# Side-chain swaps in a minibinder against flavodoxin

The target is flavodoxin from Eubacteriales.

Target sequence: MDKIAVIYYSLKGETIAPGMKIVNLEKGHTAVAAEFVQKAVGGELIELDTIKTYLKDHMKMIYEAKEELENGIRPELKKYPDIREYHIIFLGFPNWWNTLPMSVVEFLKHCQWQGKKIIPFVTSGGSGFGRSLEDIKKYCPGAEVSEGRAFLGHLVETSEAEIEEWAKQCLK

Starting binder sequence: QFLWIPIMDVMALSLAELRKYARAYRREVDSFPPDDESKNARVARGQLHIILDRVKEHERELRQ

Predicted starting complex, target first:
């Protein structure tokens, strides 16, 4: 039986919700989705966390994220998970500017992916993966990258059954 | 139908969709006095600015 990890990056705090409402998330949308995935498939649940703290003001944070992407700046992680024992990795992230956050890119570039399967899941406002699947394939040579699944971030808390069913189907 | 989008999703929108959101966001911005410096007013203006910039980029791409 293959060893499974659910590895994700998620940002909590200030965001803009439907109706252009400023809200404060106690738990990021991707974190909620990742916990449901792990509940369904088991394995190790691992959060990627950056040493830096992204700017608290949401409008400032989105430009900080854009600068990282445009300049190839990968923020340093507090811990770099050892994935050598995992064959199947569910990889969760929000869609930032049509791709994955540069913090996730930092994680991907510190791993050896030959012979591993990556099952991505993304949270977004409706844009889905953008370029992120293409980018994951570029950063993870030798991995099998599945089509994965996109979830609406603002609905993940009421989507447990959908997320769990999808995650289980990925293992059949 | 939502007339709102997380602003980092704008890259995936067609020009028609962008223009639809631009009209909705402009109505929101116009609901604030021009000198309103509240956080809600600043967020609305910032989000509209990003959408309008994307519209201009998309129009330029279509001309090429």
């Amino acid at each position: 039986m293959d060893k499974i990890a659910v590895i994700y990056y998620s940002l909590k705090g200030e965001t803009i919700a439907p109706g252009m409402k400023i809200v404060n998330l106690e738990k990021g949308h991707t974190a909620v989705a990742a916990e449901f995935v792990q509940k369904a498939v088991g394995g190790e649940l691992i959060e990627l966390d950056t040493i830096k703290t992204y700017l608290k003001d949401h409008m400032k944070m989105i430009y900080e994220a854009k600068e990282e992407l445009e300049n190839g700046i990968r923020p340093e992680l507090k811990k770099y998970p050892d994935i050598r024992e995992y064959h199947i990795i569910f990889l969760g992230f929000p869609n930032w500017w049509n791709t994955l956050p540069m913090s996730v890119v930092e994680f991907l570039k510190h791993c050896q992916w030959q012979g591993k399967k990556i099952i991505p899941f993304v949270t977004s406002g409706g844009s889905g993966f953008g370029r992120s699947l293409e980018d994951i394939k570029k950063y993870c040579p030798g991995a099998e990258v599945s089509e994965g699944r996109a979830f609406l971030g603002h609905l993940v808390e009421t989507s447990e059954a959908e997320i769990e069913e999808w995650a289980k189907q990925c293992l059949k | 139908q939502f007339l709102w989008i997380p602003i980092m999703d704008v890259m995936a929108l067609s020009l028609a969709e962008l223009r639809k959101y631009a009209r909705a966001y402009r109505r929101e911005v116009d609901s604030f006095p021009p000198d309103d410096e509240s956080k809600n007013a600043r967020v609305a203006r910032g989000q509209l600015h990003i959408i309008l910039d994307r519209v201009k980029e998309h129009e330029r791409e279509l001309r090429q």

All structures and outcomes here are computed predictions, untested by experiment.

## A12I

Q: Binder loop residue A12 rests against target S127. What does swapping it for isoleucine do?

A: Computed binding goes down sharply, and the variant has no reliable placement on the target. The larger, branched side chain may crowd this spot.

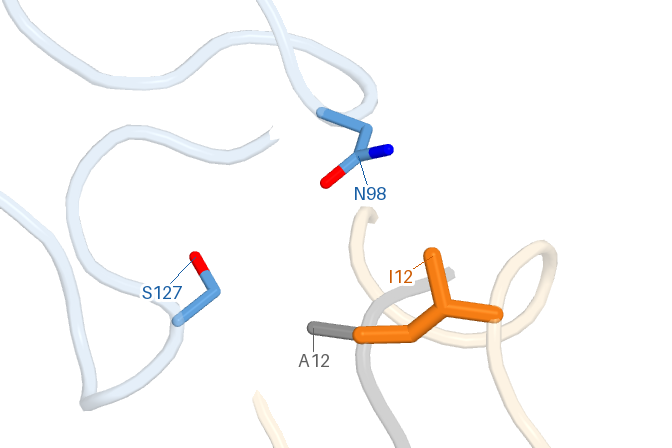
A12I near target N98 and S127, with the old side chain gray, the new one orange and target residues blue. The close-ups each come from a single predicted structure, whose polar contacts are dashed; the description keeps to bonds found in a majority of the models.

## M11Q+E28Y

Q: Binder M11, in the loop, touches target N98, while E28 in helix 1 touches target M20. How do glutamine and tyrosine fare in their places?

A: The modelled interface improves, and both swaps carry forward. Each keeps its partner. Binder Q47 gains target M20, while W4 loses a hydrogen bond and I7 and A12 loosen their contacts. An amide may suit polar N98, and a ring may suit methionine, but neither swap can be credited alone.

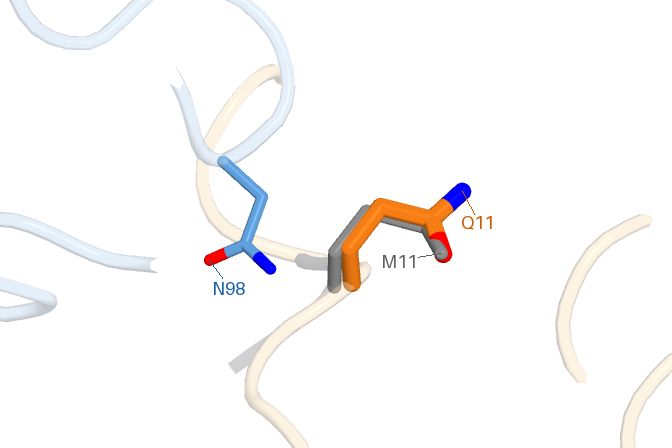
M11Q beside target N98.

## M8I

Q: Binder loop residue M8 nestles against target I62, W96 and W97. Can isoleucine take its place?

A: The swap is predicted to be very harmful, leaving no dependable bound arrangement. Both residues are hydrophobic, so methionine's length and flexibility probably matter.

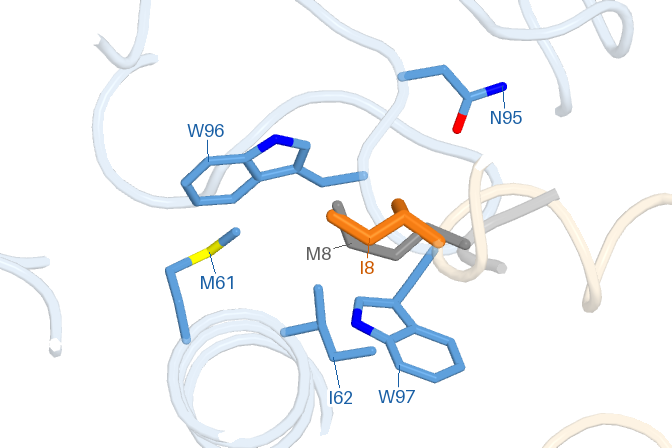
M8I among target M61, I62, N95, W96 and W97.

## K39Y

Q: In binder helix 2, K39 forms a salt bridge with target E14 and touches target I22. What happens with tyrosine?

A: The modelled interface deteriorates badly, and the binder's position becomes uncertain. Losing the positive charge opposite E14 is a likely cause.

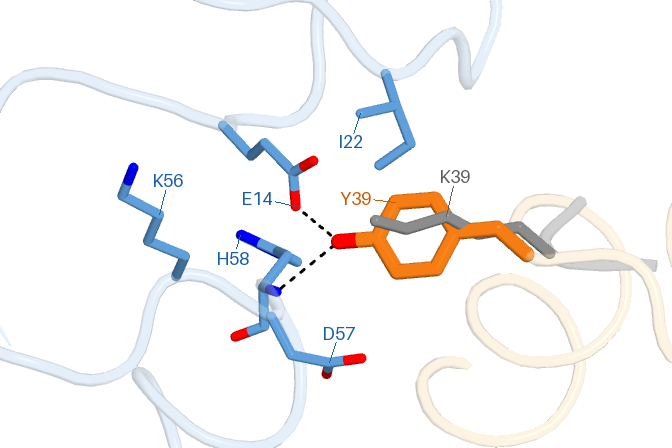
K39Y with target E14, I22, K56, D57 and H58.

## P6K+V43S

Q: Binder loop residue P6 lies against target G125, and V43 in helix 2 meets target I16, I22 and M59. What follows from lysine and serine here?

A: Computed binding goes far down, with no clear docking. Lysine may relax a loop that proline stiffens, and serine may suit the hydrophobic patch poorly. Either could be responsible.

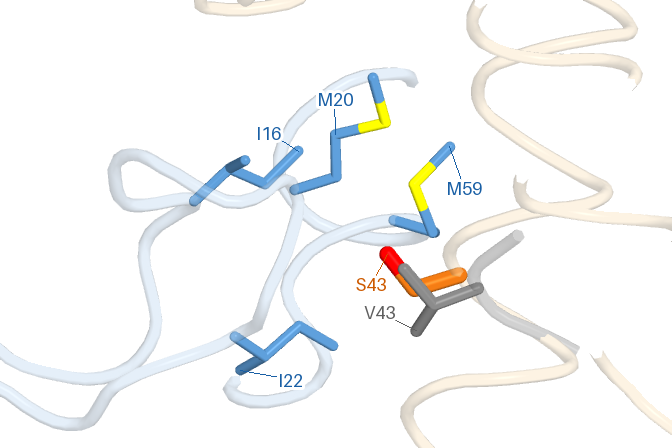
V43S near target I16, M20, I22 and M59.

## Y28H+V43F

Q: Binder Y28 in helix 1 touches target M20, while V43 in helix 2 faces target I16, I22 and M59. How do histidine and phenylalanine compare?

A: Together they are predicted to be very harmful, and no trustworthy complex emerges. Phenylalanine may be too bulky for valine's space, though the more polar histidine could also contribute.

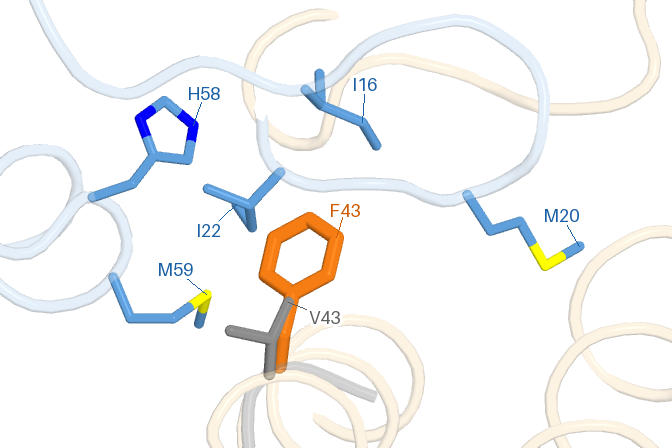
V43F with target I16, M20, I22, H58 and M59.

## M8K+Y25H

Q: The binder's loop residue M8 contacts target I62, W96 and W97, and its helix 1 residue Y25 contacts target M20. What do lysine and histidine do?

A: The modelled interface deteriorates severely, leaving the new contacts unresolved. A charge is probably costly in methionine's hydrophobic site, but its effect cannot be separated from that of Y25H.

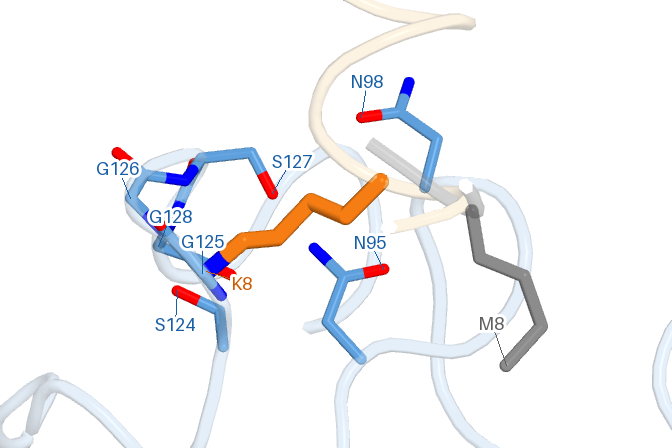
M8K laid onto the earlier design's pose, with target N95, N98 and S124 through G128.

## I7K+Y28F

Q: Binder loop residue I7 only grazes target I62 and W97, while Y28 in helix 1 leans on target M20. What comes of lysine and phenylalanine?

A: Computed binding goes down steeply, and the variant cannot be placed reliably. The cause could be the charge near hydrophobic residues, the missing tyrosine hydroxyl, or both.

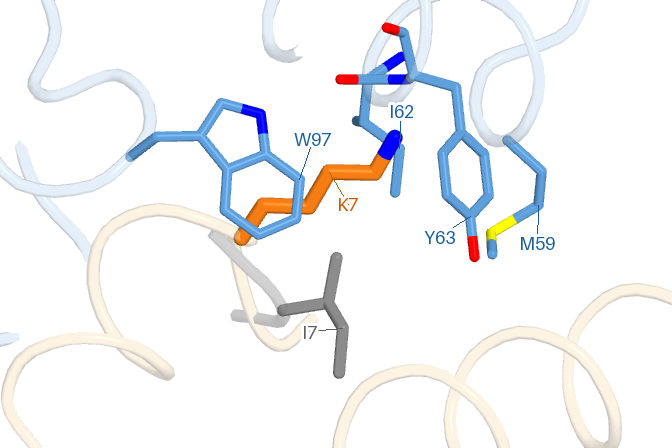
I7K laid onto the earlier design's pose, near target M59, I62, Y63 and W97.

## Q47M

Q: Q47, in binder helix 2, touches target M20 and M59. How does methionine do between them?

A: It is predicted to be very harmful, with no settled binding mode. Despite its hydrophobic neighbours, this position may need a polar group.

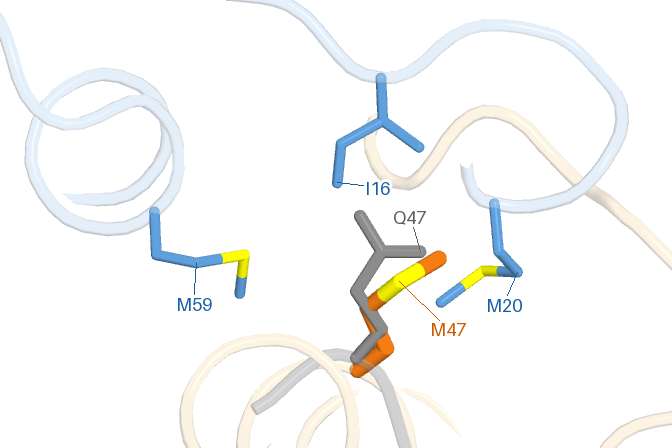
Q47M beside target I16, M20 and M59.

## Q47V+I50M

Q: On binder helix 2, Q47 meets target M20 and M59, and I50 meets target Y63 and W97. What if they become valine and methionine?

A: The modelled interface deteriorates greatly, and its geometry is uncertain. Valine gives up reach and polarity, while methionine may fit the aromatic pair less snugly. Their separate effects are unknown.

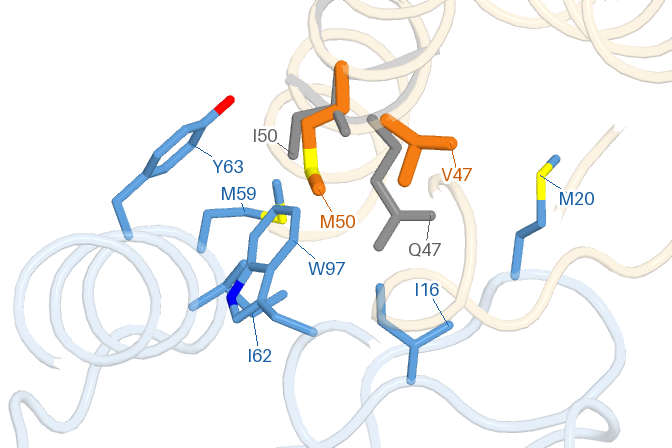
Q47V+I50M with target I16, M20, M59, I62, Y63 and W97.

## Q47W

Q: What happens when binder Q47, on helix 2 against target M20 and M59, becomes tryptophan?

A: Computed binding goes down. The ring touches target I16, H58 and M59 and hydrogen-bonds to H58, while binder R42 gains a salt bridge to target D57. These gains do not explain the decline, which may reflect tryptophan's bulk or the lost M20 contact.

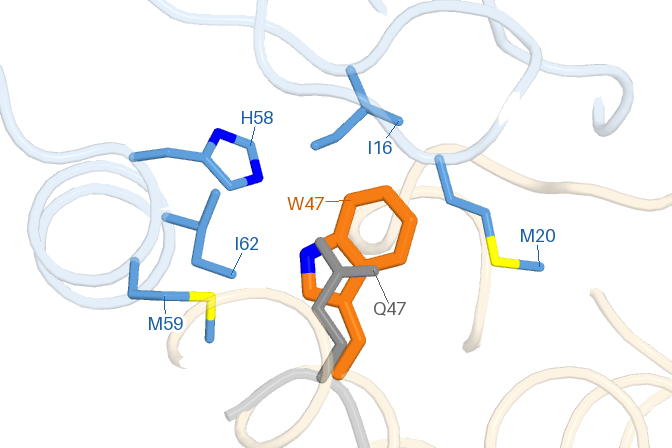
Q47W among target I16, M20, H58, M59 and I62.

## V10L

Q: Binder loop residue V10 just brushes target W97. Does leucine make a difference?

A: The swap is predicted to be very harmful, and no convincing complex forms. So faint a contact cannot explain this; valine may instead help shape the loop.

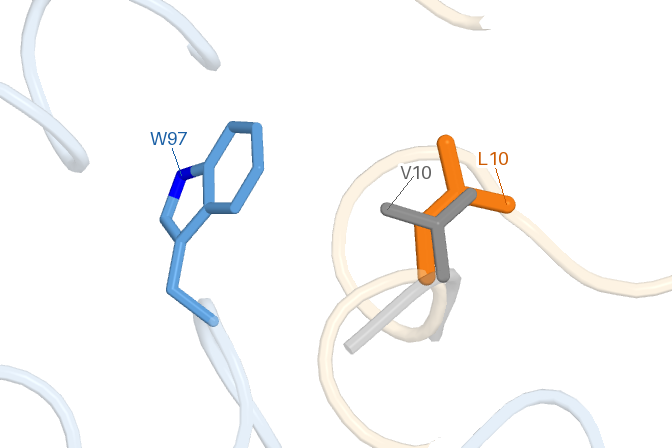
V10L beside target W97.

## D9E

Q: Binder loop residue D9 touches target G125 and S127, hydrogen-bonding to the G126 and S127 backbone and the S127 side chain. What does glutamate change?

A: Computed binding goes up strongly, and D9E joins the best design so far. E9 keeps those hydrogen bonds, adds one to the target's G125 backbone and reaches its N95 and S124. Binder W4 and I7 gain contacts with target G125 and I62, respectively. The extra methylene probably seats the carboxylate better among the backbone NH groups.

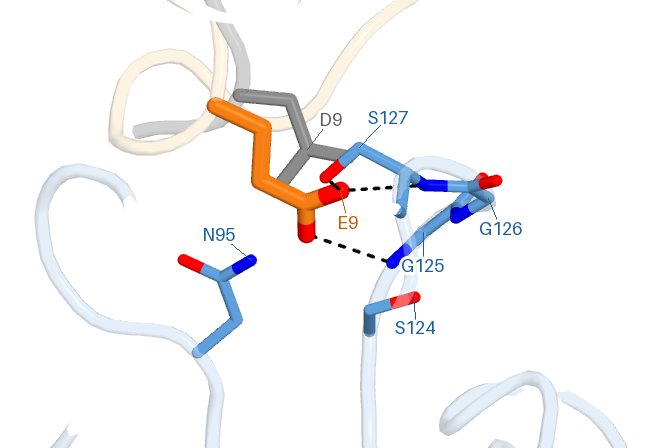
D9E with target N95, S124, G125, G126 and S127.

## F2Y+E9R

Q: In the binder loop, F2 touches target M20, while E9 contacts target N95 and S124 and hydrogen-bonds along G125 to S127. How do tyrosine and arginine fare?

A: The modelled interface deteriorates drastically, with no credible placement. Positively charged arginine is probably mismatched with a site lined by hydrogen-bond donors, although F2Y may share the blame.

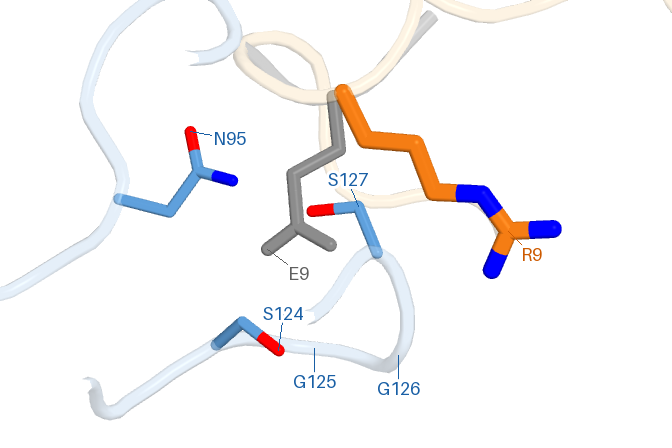
E9R with target N95 and S124 through S127.

## A12K

Q: Binder loop residue A12 now only skims target S127. What does lysine do here?

A: Computed binding goes down a long way. K12 reaches target N98, but binder E9 loses contact with target N95. Taken with A12I, this suggests that larger side chains here disturb the loop's fit.

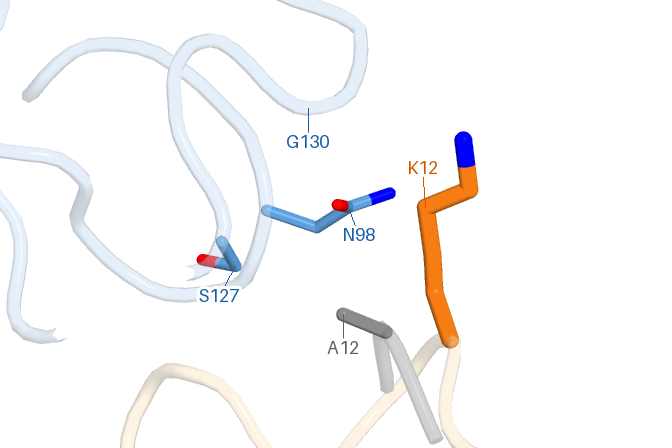
A12K near target N98, S127 and G130.

## W4Y

Q: Binder loop residue W4 covers target A17, P18, M20 and G125 and hydrogen-bonds to the A17 backbone. How does tyrosine compare?

A: It is predicted to be harmful. Y4 touches target I16, A17 and P18 and bonds to the I16 backbone instead, losing M20 and G125. The smaller ring apparently cannot span both target segments.

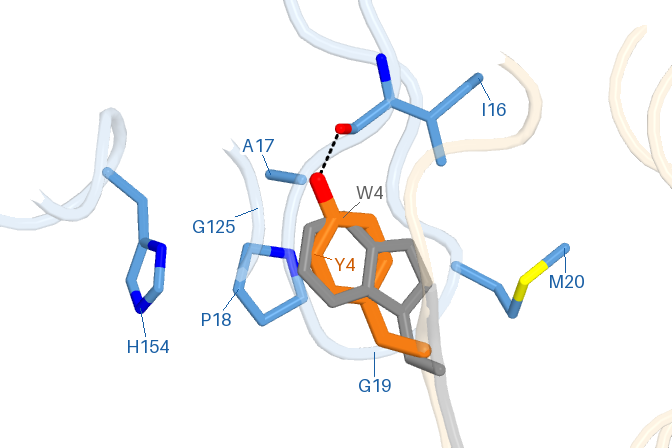
W4Y with target I16 through M20, G125 and H154.

## Q47Y

Q: Binder Q47, in helix 2, now lies against target I16, M20 and M59. What happens with tyrosine?

A: The modelled interface improves, and the swap carries forward. Y47 keeps those partners and adds contact and a hydrogen bond with target H58. Binder W4 gains target I16 and H154, while binder I7 and V43 lose target I62 and I22, respectively. Tyrosine may work because, unlike tryptophan, it reaches H58 without giving up M20, though Q47W is modelled without D9E.

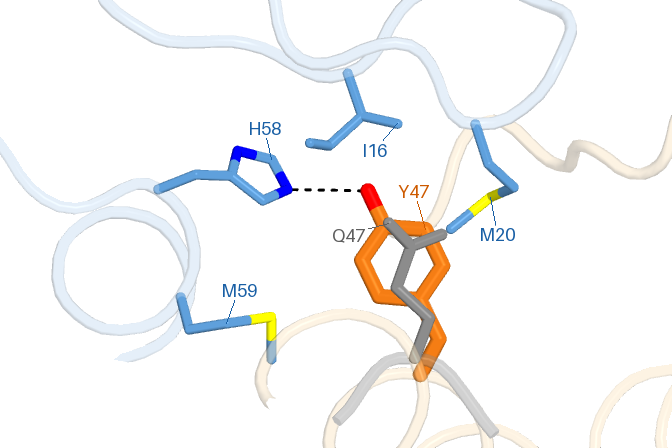
Q47Y among target I16, M20, H58 and M59.

## Y28M

Q: Y28, in binder helix 1, rests on target M20. What is the effect of methionine?

A: Computed binding goes down. M28 still touches M20, as binder V43 now does, but binder W4 loses target H154 and binder Y47 loses target I16. The rigid tyrosine ring may help position the wider interface.

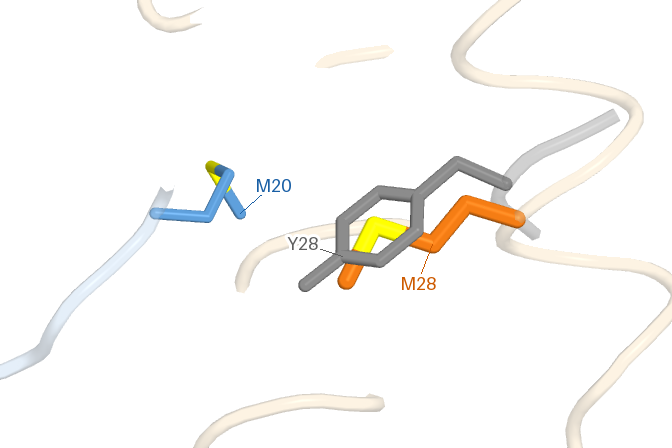
Y28M beside target M20.

## V10F+Y28F

Q: Binder loop residue V10 lightly contacts target W97, and Y28 in helix 1 meets target M20. What if both become phenylalanine?

A: The pair is predicted to be very harmful. F28 keeps M20, but F10 finds no consistent partner. Binder W4 loses target H154 and its hydrogen bond to target I16, and binder Q11 loses target N98. Bulk at position 10 may distort the loop, consistent with V10L, although Y28F could also matter.

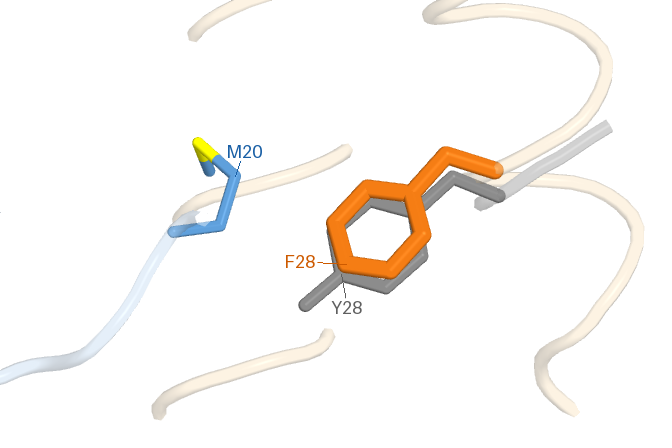
Y28F beside target M20.

## D9E+M11Q+E28Y+Q47Y

The best design overall carries these four swaps. Its computed binding is far above the starting design's, and its interface is modelled with confidence.

Final binder sequence: QFLWIPIMEVQALSLAELRKYARAYRRYVDSFPPDDESKNARVARGYLHIILDRVKEHERELRQ

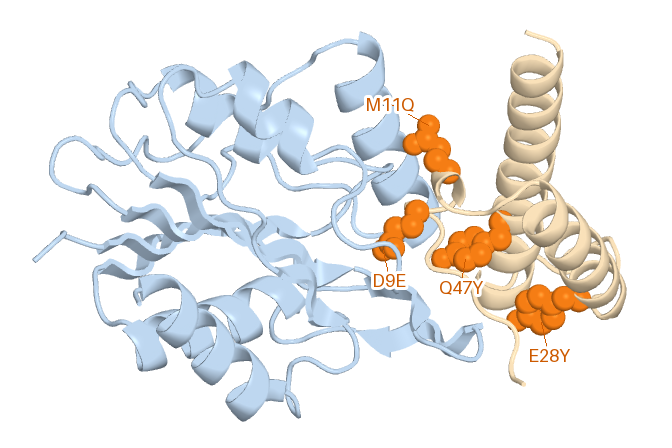
The whole final complex, with the target pale blue, the binder pale orange and side chains that differ from the start as orange spheres.

In the binder loop, the predictions favor glutamate at 9 to hydrogen-bond with target G125 to S127, flexible methionine at 8 against target I62, W96 and W97, and tryptophan at 4 spanning from target I16 to G125 and H154.

On the binder helices, they favor tyrosine at 47 to combine hydrophobic contact with a hydrogen bond to target H58, tyrosine at 28 against target M20, and lysine at 39 opposite target E14. Binder P6, Q11, Y25 and the compact hydrophobic residues V43 and I50 also line the interface, though support for them comes only from paired swaps.

The predictions argue against enlarging binder V10 or A12, putting isoleucine at 8, shrinking the ring at 4, or using methionine at 28 or 47 or tryptophan at 47. Paired swaps also suggest avoiding positive charge at binder positions 6 through 9.